Side-chain replacements in a minibinder for an Arthrobacter DUF7793 protein

The target is a DUF7793 domain-containing protein from Arthrobacter.

Target sequence: MELLRPFTMELRNGILSVGWAEGMSVTEADAVAFIEHAEAICRSTCPPMLVELNEMMTLSSRALNHFAKELNIGALALVGPSPVDKTIADHFTVVHNPPYPSRYFPHRNEALTWLTACSTPV

Starting binder sequence: SPLSLKEREKLLEEFLNSPLYKKAMKEAGKNPDVRDNFVIQVAQIFIYGGSPPTEKEAQELVNIGKEEGVEAMDARAEKILEEKIAQQ

This is the structural model for those sequences.
């Protein structure tokens, strides 16, 4: 796990960009590692996050709870070309009820535009 | 002839608001992993398989998830999906 992460994560232009490995079954341990890595990159800020979904196979409810309760970000954009991706994103938002804005987009450019608007300082 | 992606998306949304789906979700609700994976599997069957799970198939998935676990539930959902794809 420590030598090869199931996700990529990079802060670029103020947006935390994430890609999960194709066909992941996201476990509680994966979520904890994900959150720790995000915190290491973004300690003093709550940047917006863009996540590209890659046909996840199964999801741990404890993993989703960790994301909803412990991920310190300003907003979440979930990107994918499929209505399956939309269903996953909507389910997370409604059922796990994160404290940050969470929204699905079919295309990356729309997501980036929305995240930039969410990140505008007061 | 197979349904378009847009038609499948509309039918999925209708199913997710249906009494059948809501009943199945209530039955799954004591097991959060069954709850969360059921919605994903239904979406996969509709969108990639081209037609909805039947009421019997949906109830079977929830029952297997509760009684045998999410891995067995996923294996059954994958079989249902393969059958639907073969019918396209």
């Amino acid at each position: 796990m420590e030598l090869l992460r199931p996700f990529t994560m990079e802060l670029r232009n103020g947006i935390l960009s994430v890609g999960w490995a194709e066909g992941m079954s996201v476990t509680e341990a994966d979520a904890v590692a994900f959150i720790e890595h995000a915190e290491a990159i973004c300690r003093s800020t709550c940047p917006p996050m863009l996540v590209e979904l890659n046909e996840m196979m199964t999801l741990s409810s404890r993993a989703l709870n960790h994301f909803a309760k412990e991920l310190n970000i300003g907003a979440l954009a979930l990107v994918g070309p499929s209505p399956v991706d939309k269903t996953i994103a909507d389910h997370f938002t409604v059922v796990h009820n994160p404290p940050y804005p969470s929204r699905y987009f079919p295309h990356r450019n729309e997501a980036l535009t929305w995240l930039t608007a969410c990140s505008t300082p007061v | 002839s197979p349904l378009s992606l847009k038609e499948r998306e509309k039918l999925l949304e209708e199913f997710l608001n249906s009494p059948l789906y809501k009943k199945a979700m209530k039955e799954a609700g004591k097991n959060p992993d069954v709850r969360d994976n059921f919605v994903i599997q239904v979406a996969q069957i509709f969108i990639y398989g081209g037609s909805p799970p039947t009421e019997k198939e949906a109830q079977e998935l929830v029952n297997i998830g509760k009684e045998e676990g999410v891995e067995a539930m996923d294996a059954r959902a994958e079989k249902i999906l393969e059958e639907k794809i073969a019918q396209q």

Every structure and binding effect described here is predicted by computation, not measured.

1. Q: What does E9->R, in the binder's first helix, do to the starting design? A: It is computed to be strongly unfavorable, so the start remains the parent sequence, the best design so far. Either side chain rests against target P83, but binder P32 and D33 lose hydrogen bonds to target S61. The charge reversal may shift how the whole binder sits.

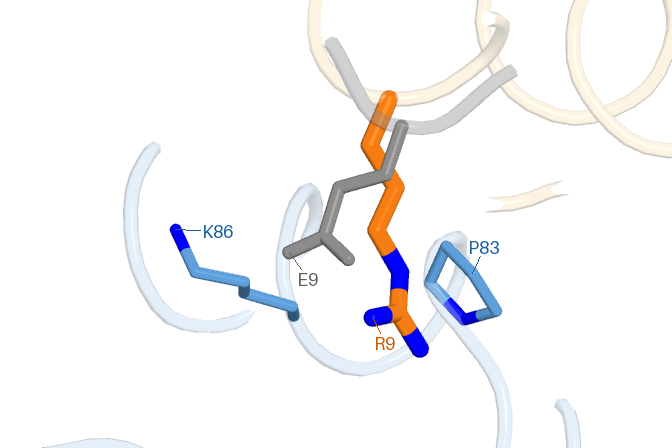
E9->R beside target P83 and K86, with the old side chain gray, the new one orange and target residues blue. The close-ups each come from a single predicted structure, whose polar contacts are dashed; the discussion ignores those that don't recur across predictions.

2. Q: How does E13->K, another charge reversal in helix 1, compare? A: It is computed to be neutral and is not kept. Glutamate only grazes target K86, and lysine finds no lasting partner, so there is probably little to lose.

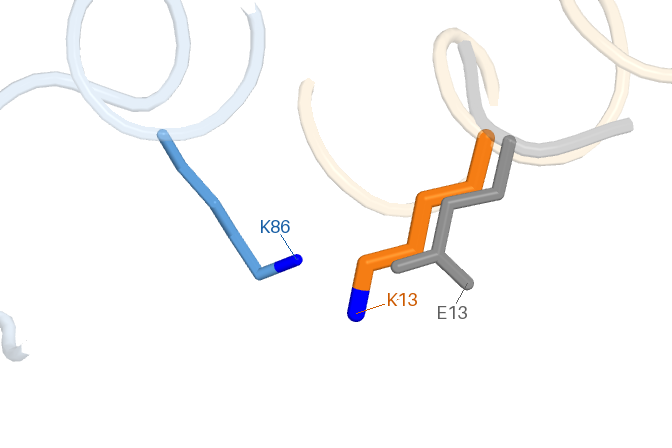
E13->K beside target K86.

3. Q: What happens when V39->I adds a carbon in binder helix 3? A: The replacement is computed to be unfavorable. Isoleucine keeps valine's contact with target H91 and also reaches T87. However, hydrogen bonds from binder D33 to target S61 and from binder N37 to the target L59 backbone disappear, suggesting that the added bulk displaces the helix.

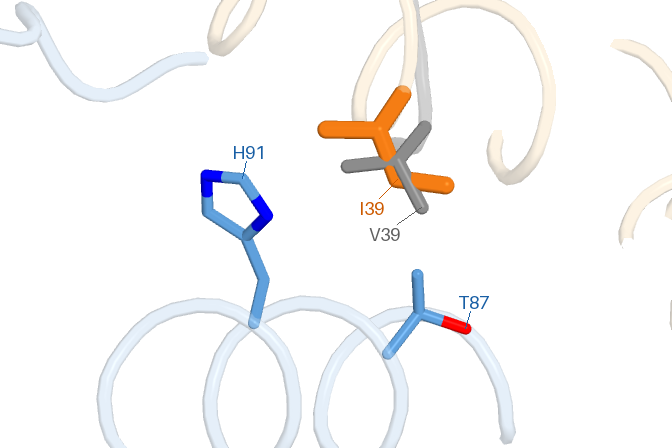
V39->I with target T87 and H91.

4. Q: What comes of moving a side-chain branch with L16->I in helix 1? A: This is computed to be unfavorable. Leucine's faint contact with target T87 goes, and binder D33, R35 and D36 lose contacts with target S61, V95 and L64, respectively. Position 16 may help to hold helix 3 in place.

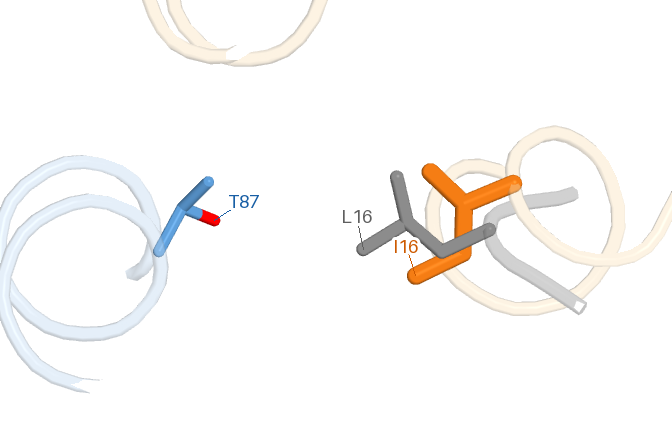
L16->I near target T87.

5. Q: And the opposite exchange, I47->L, in helix 3? A: It is computed to be strongly unfavorable. Both isomers lie against target P83 and V84, yet binder P32 and D33 lose hydrogen bonds to target S61. A different shape at one end of the helix may unseat the other end.

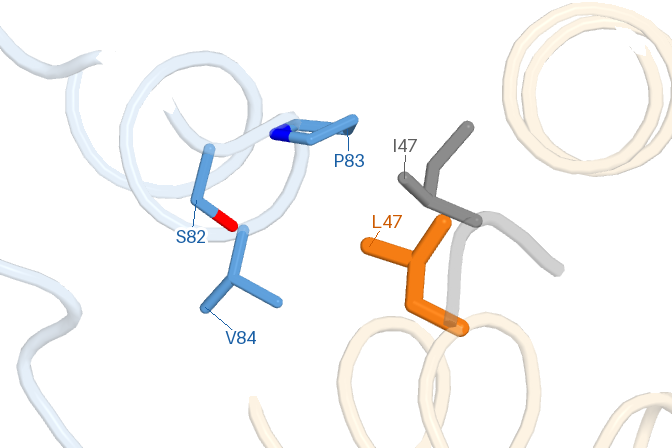
I47->L with target S82, P83 and V84.

6. Q: How does the binder respond to R35->A in helix 3? A: The shortening is computed to be unfavorable. Arginine leans on target V95, whereas alanine merely brushes target H91, and binder N37 loses its hydrogen bond to target L59. Arginine's long stem probably supplies packing that a methyl group cannot.

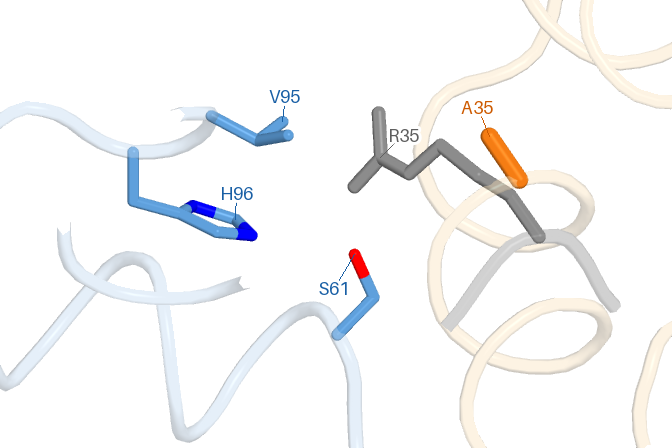
R35->A with target S61, V95 and H96.

7. Q: What does an aromatic ring do in helix 1, with L5->F? A: Its effect is computed to be neutral, and the parent sequence stays. Leucine's packing against target P83 dwindles to a light touch, while binder E13 gains a salt bridge to target K86. These changes may offset each other.

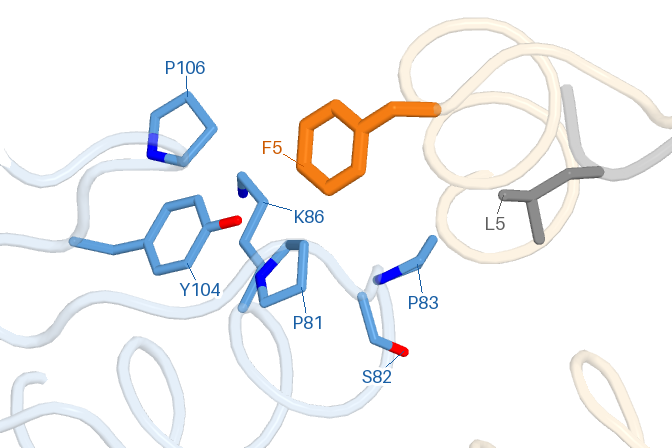
L5->F near target P83, K86 and Y104, with the old binder overlaid on the new pose.

8. Q: What follows when D36->V removes a charge from helix 3? A: The result is computed to be strongly unfavorable. Aspartate hydrogen-bonds to target S61, H91 and H96 and touches L64. Valine still meets target S61 and H91, but its side chain cannot form hydrogen bonds. The binder's P32 and D33 backbones also let go of target S61, so aspartate appears to anchor this polar patch.

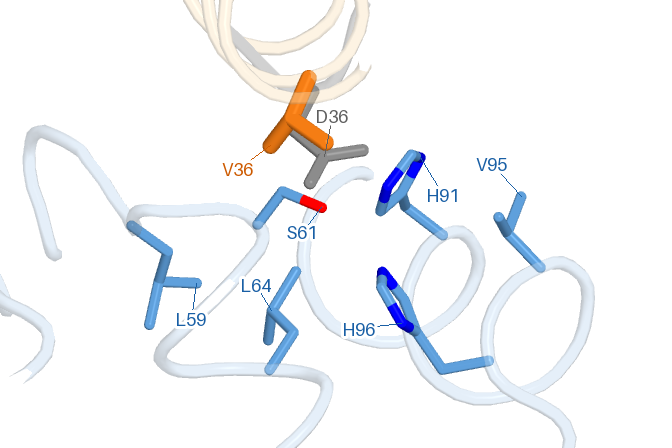
D36->V among target S61, L64, H91 and H96.

9. Q: How does L16->V fare in helix 1? A: It is computed to be strongly unfavorable. Leucine only skims target T87, and the valine variant has no reliably modelled placement, so contacts cannot explain the loss. Valine and isoleucine both branch next to the backbone, which may suit this helix less well than leucine's shape.

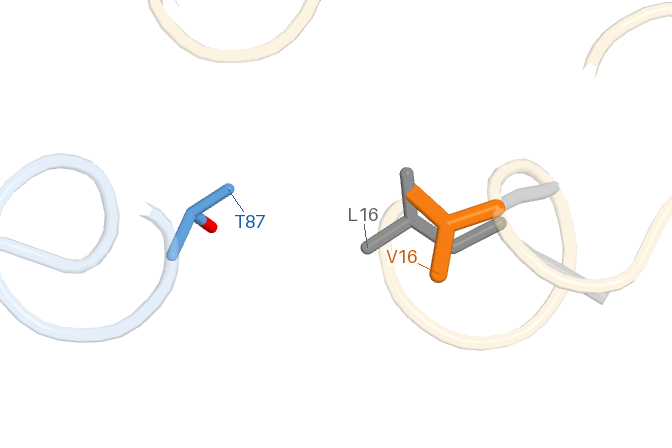
L16->V near target T87.

10. Q: What about V70->L, in binder helix 5? A: The enlargement is computed to be strongly unfavorable. Valine has only a glancing contact with target T58, and with leucine the binder's position on the target becomes uncertain. Crowding within the binder is possible, but the contacts leave the cause open.

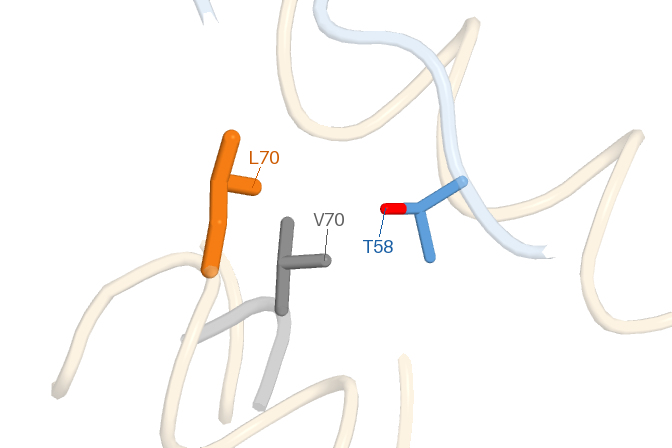
V70->L near target T58.

11. Q: What is the effect of D74->Q, also in helix 5? A: It is computed to be favorable, and Q74 enters the parent sequence. Aspartate touches target T58, while glutamine covers both T58 and M57. A longer, uncharged side chain plausibly fits better beside the methionine of this target loop.

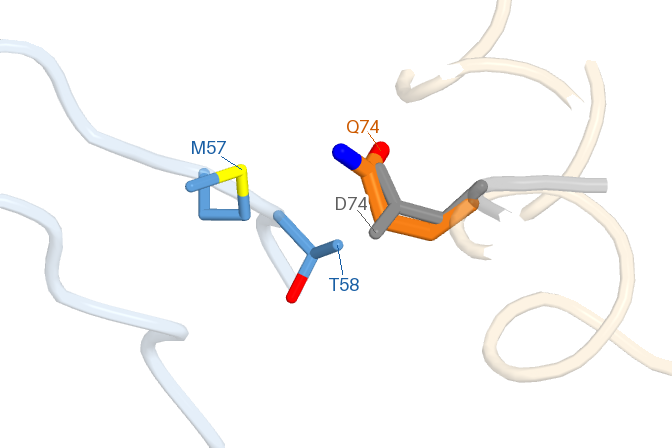
D74->Q with target M57 and T58.

12. Q: How does R35->L in helix 3 compare with the new parent sequence? A: Leucine is computed to be unfavorable here. Arginine's packing against target V95 becomes marginal. As with alanine, reach seems to be lacking, even though leucine is chemically a good partner for valine.

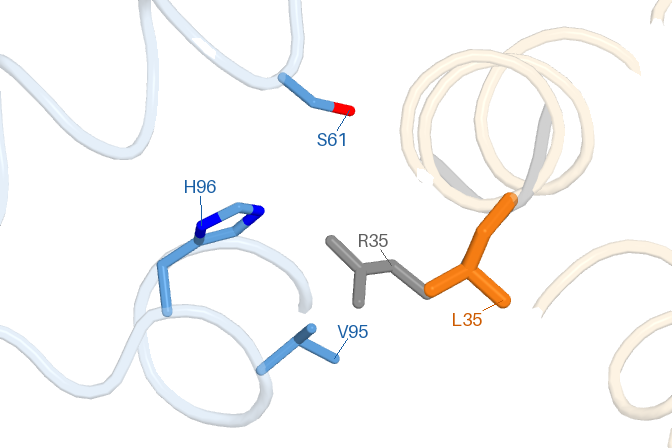
R35->L with target S61, V95 and H96.

13. Q: What happens when I40->K puts a charge midway along helix 3? A: This round's replacement is computed to be strongly unfavorable. Isoleucine nestles against target L59 and I88. Lysine keeps I88 and hydrogen-bonds to the target backbone at M56 and M57, but it leaves L59, and other binder contacts with target S61 and V95 lapse. The new bonds probably cannot repay the cost of placing a charge at a hydrophobic site.

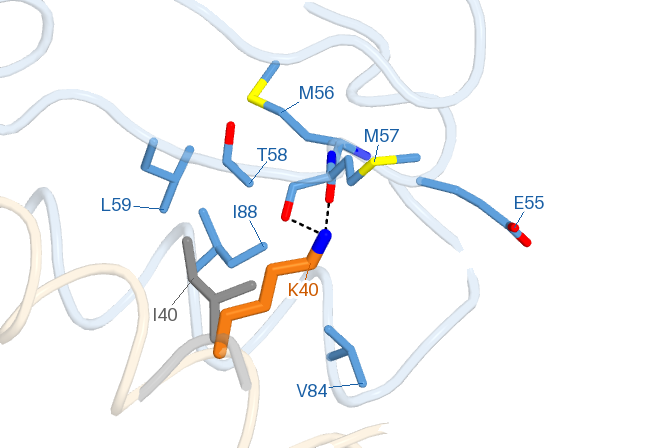
I40->K among target M56, M57, L59 and I88.

14. Q: What does F46->I, further along helix 3, bring? A: It is computed to be favorable and is carried forward. Neither residue has a stable contact with the target, and binder Q74 even loses its touch on target M57. The contacts do not explain the gain, which might come from packing inside the binder.

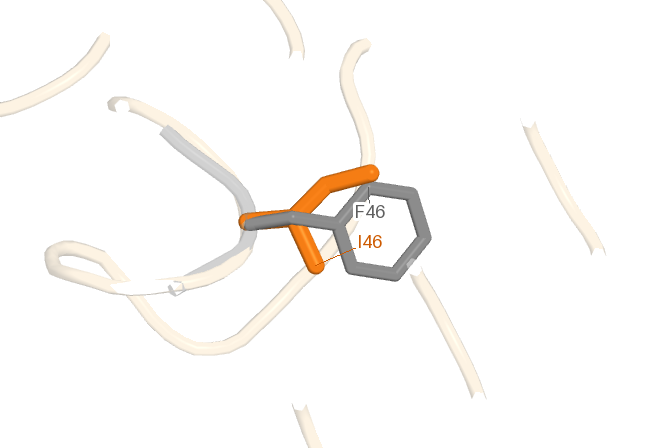
F46->I, with no target residue near enough to draw.

15. Q: How does a polar, uncharged residue do in helix 3, with R35->Q? A: The change is computed to be unfavorable. Glutamine gives up target V95 and settles on nothing else. Alanine, leucine and glutamine all fall short of arginine, which points to its length, although its charge may also matter.

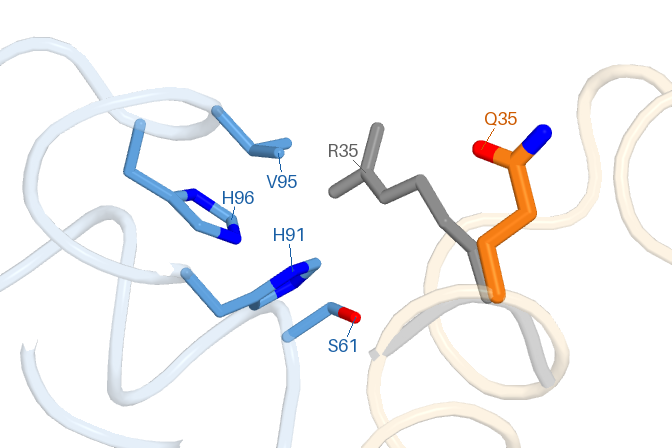
R35->Q with target S61, H91, V95 and H96.

16. Q: What results from Q44->R in helix 3? A: Arginine is computed to be favorable and joins Q74 and I46 in the parent sequence. Glutamine hydrogen-bonds to the target backbone at M56 and M57 and touches V84. Arginine keeps V84 but trades those bonds for a salt bridge to target E55 and packing against M57. Binder Q41 now bonds to the target M57 backbone, and binder Q74 regains M57. The positive charge likely suits this site because an acidic partner is within reach.

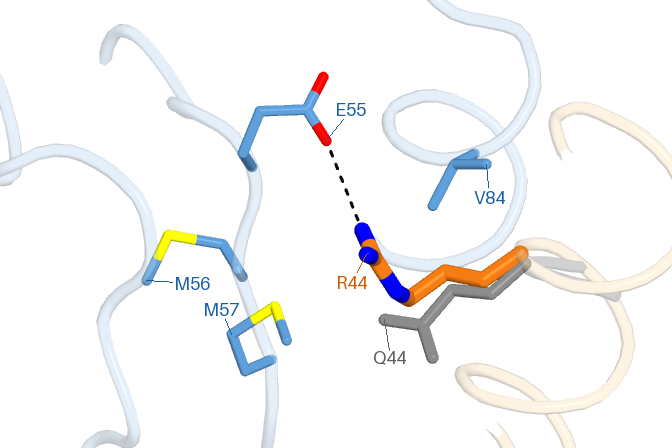
Q44->R with target E55, M56, M57 and V84.

17. Q: What does N37->L, a nonpolar residue of similar size, do in helix 3? A: It is computed to be unfavorable. Asparagine sits against target T58 and hydrogen-bonds to the L59 backbone, whereas leucine scarcely meets T58 and cannot make that bond. Binder I40 also leaves target L59, and binder R44 loses its salt bridge to target E55.

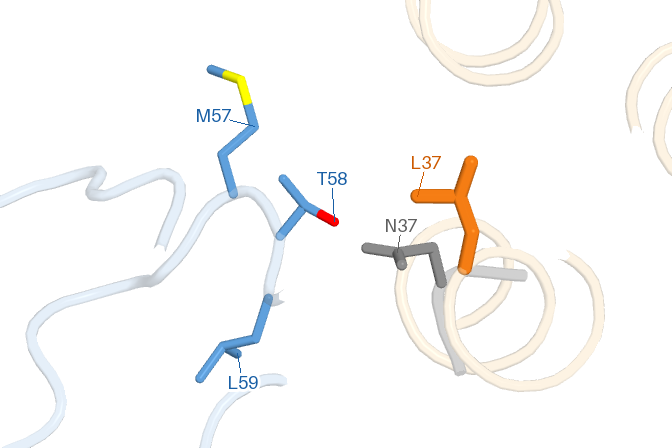
N37->L with target M57, T58 and L59.

18. Q: And N37->Y at the same position? A: Tyrosine is computed to be strongly unfavorable. It keeps contact with target T58 but, like leucine, forfeits the bond to target L59, binder I40's packing there and binder R44's salt bridge. Asparagine's small amide appears to hold helix 3 in register with this target loop, and a bulky ring may disturb the fit further.

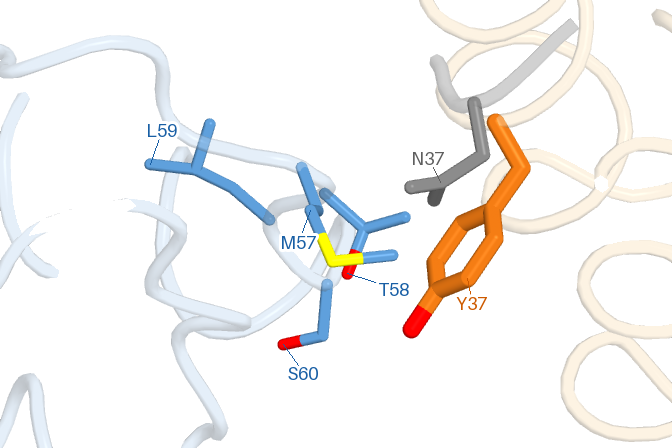
N37->Y with target M57, T58, L59 and S60.

19. Q: What comes of a larger side chain in helix 3, with A43->L? A: The replacement is computed to be strongly unfavorable. Alanine fits against target V84 and T87, while the leucine variant yields no dependable model of the complex. The binder and target helices probably approach too closely here to admit leucine.

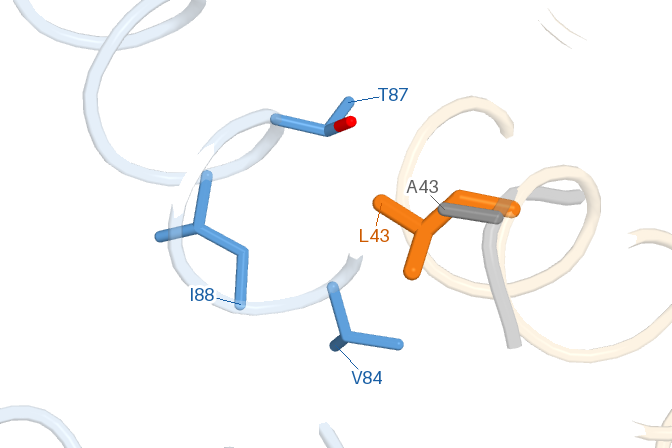
A43->L with target V84, T87 and I88.

The best design overall carries Q44->R/F46->I/D74->Q. Together these replacements are computed to be strongly favorable relative to the start, and the interface is predicted with confidence.

Final binder sequence: SPLSLKEREKLLEEFLNSPLYKKAMKEAGKNPDVRDNFVIQVARIIIYGGSPPTEKEAQELVNIGKEEGVEAMQARAEKILEEKIAQQ

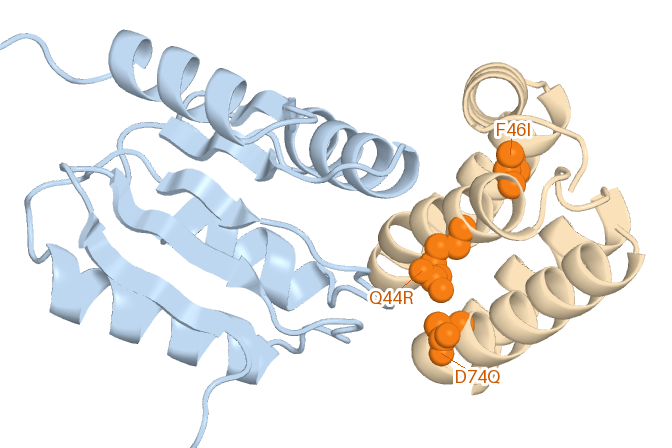
The final complex, with the target pale blue, the binder pale orange and the side chains of Q44->R/F46->I/D74->Q as orange spheres.

For this target, the predictions favor an interface carried by binder helix 3, with a closely fitted hydrophobic face. Binder I40 meets target L59 and I88, the small A43 meets target V84 and T87, V39 meets target H91, and I47 meets target P83 and V84.

Around that face, they favor polar residues with specific partners. Binder position 36 calls for aspartate, bonded to target S61, H91 and H96, and position 37 for asparagine, bonded to the target L59 backbone. Arginine is preferred at binder 35, reaching target V95, and at 44, pairing with target E55. Binder Y48, which was not varied, hydrogen-bonds to target E55 and S82. In supporting roles, the binder does best with glutamine at 74 against target M57 and T58, and with L16, I46 and V70, although these make little or no target contact.

The predictions argue against extra bulk at binder 39, 43 or 70, a positive charge at 9 or 40, nonpolar residues at 36 or 37, shorter side chains at 35, and altered branching at 16 or 47. Several unfavorable replacements keep their local contacts while binder P32 or D33 loses hydrogen bonds to target S61, so each change is best judged across the whole interface.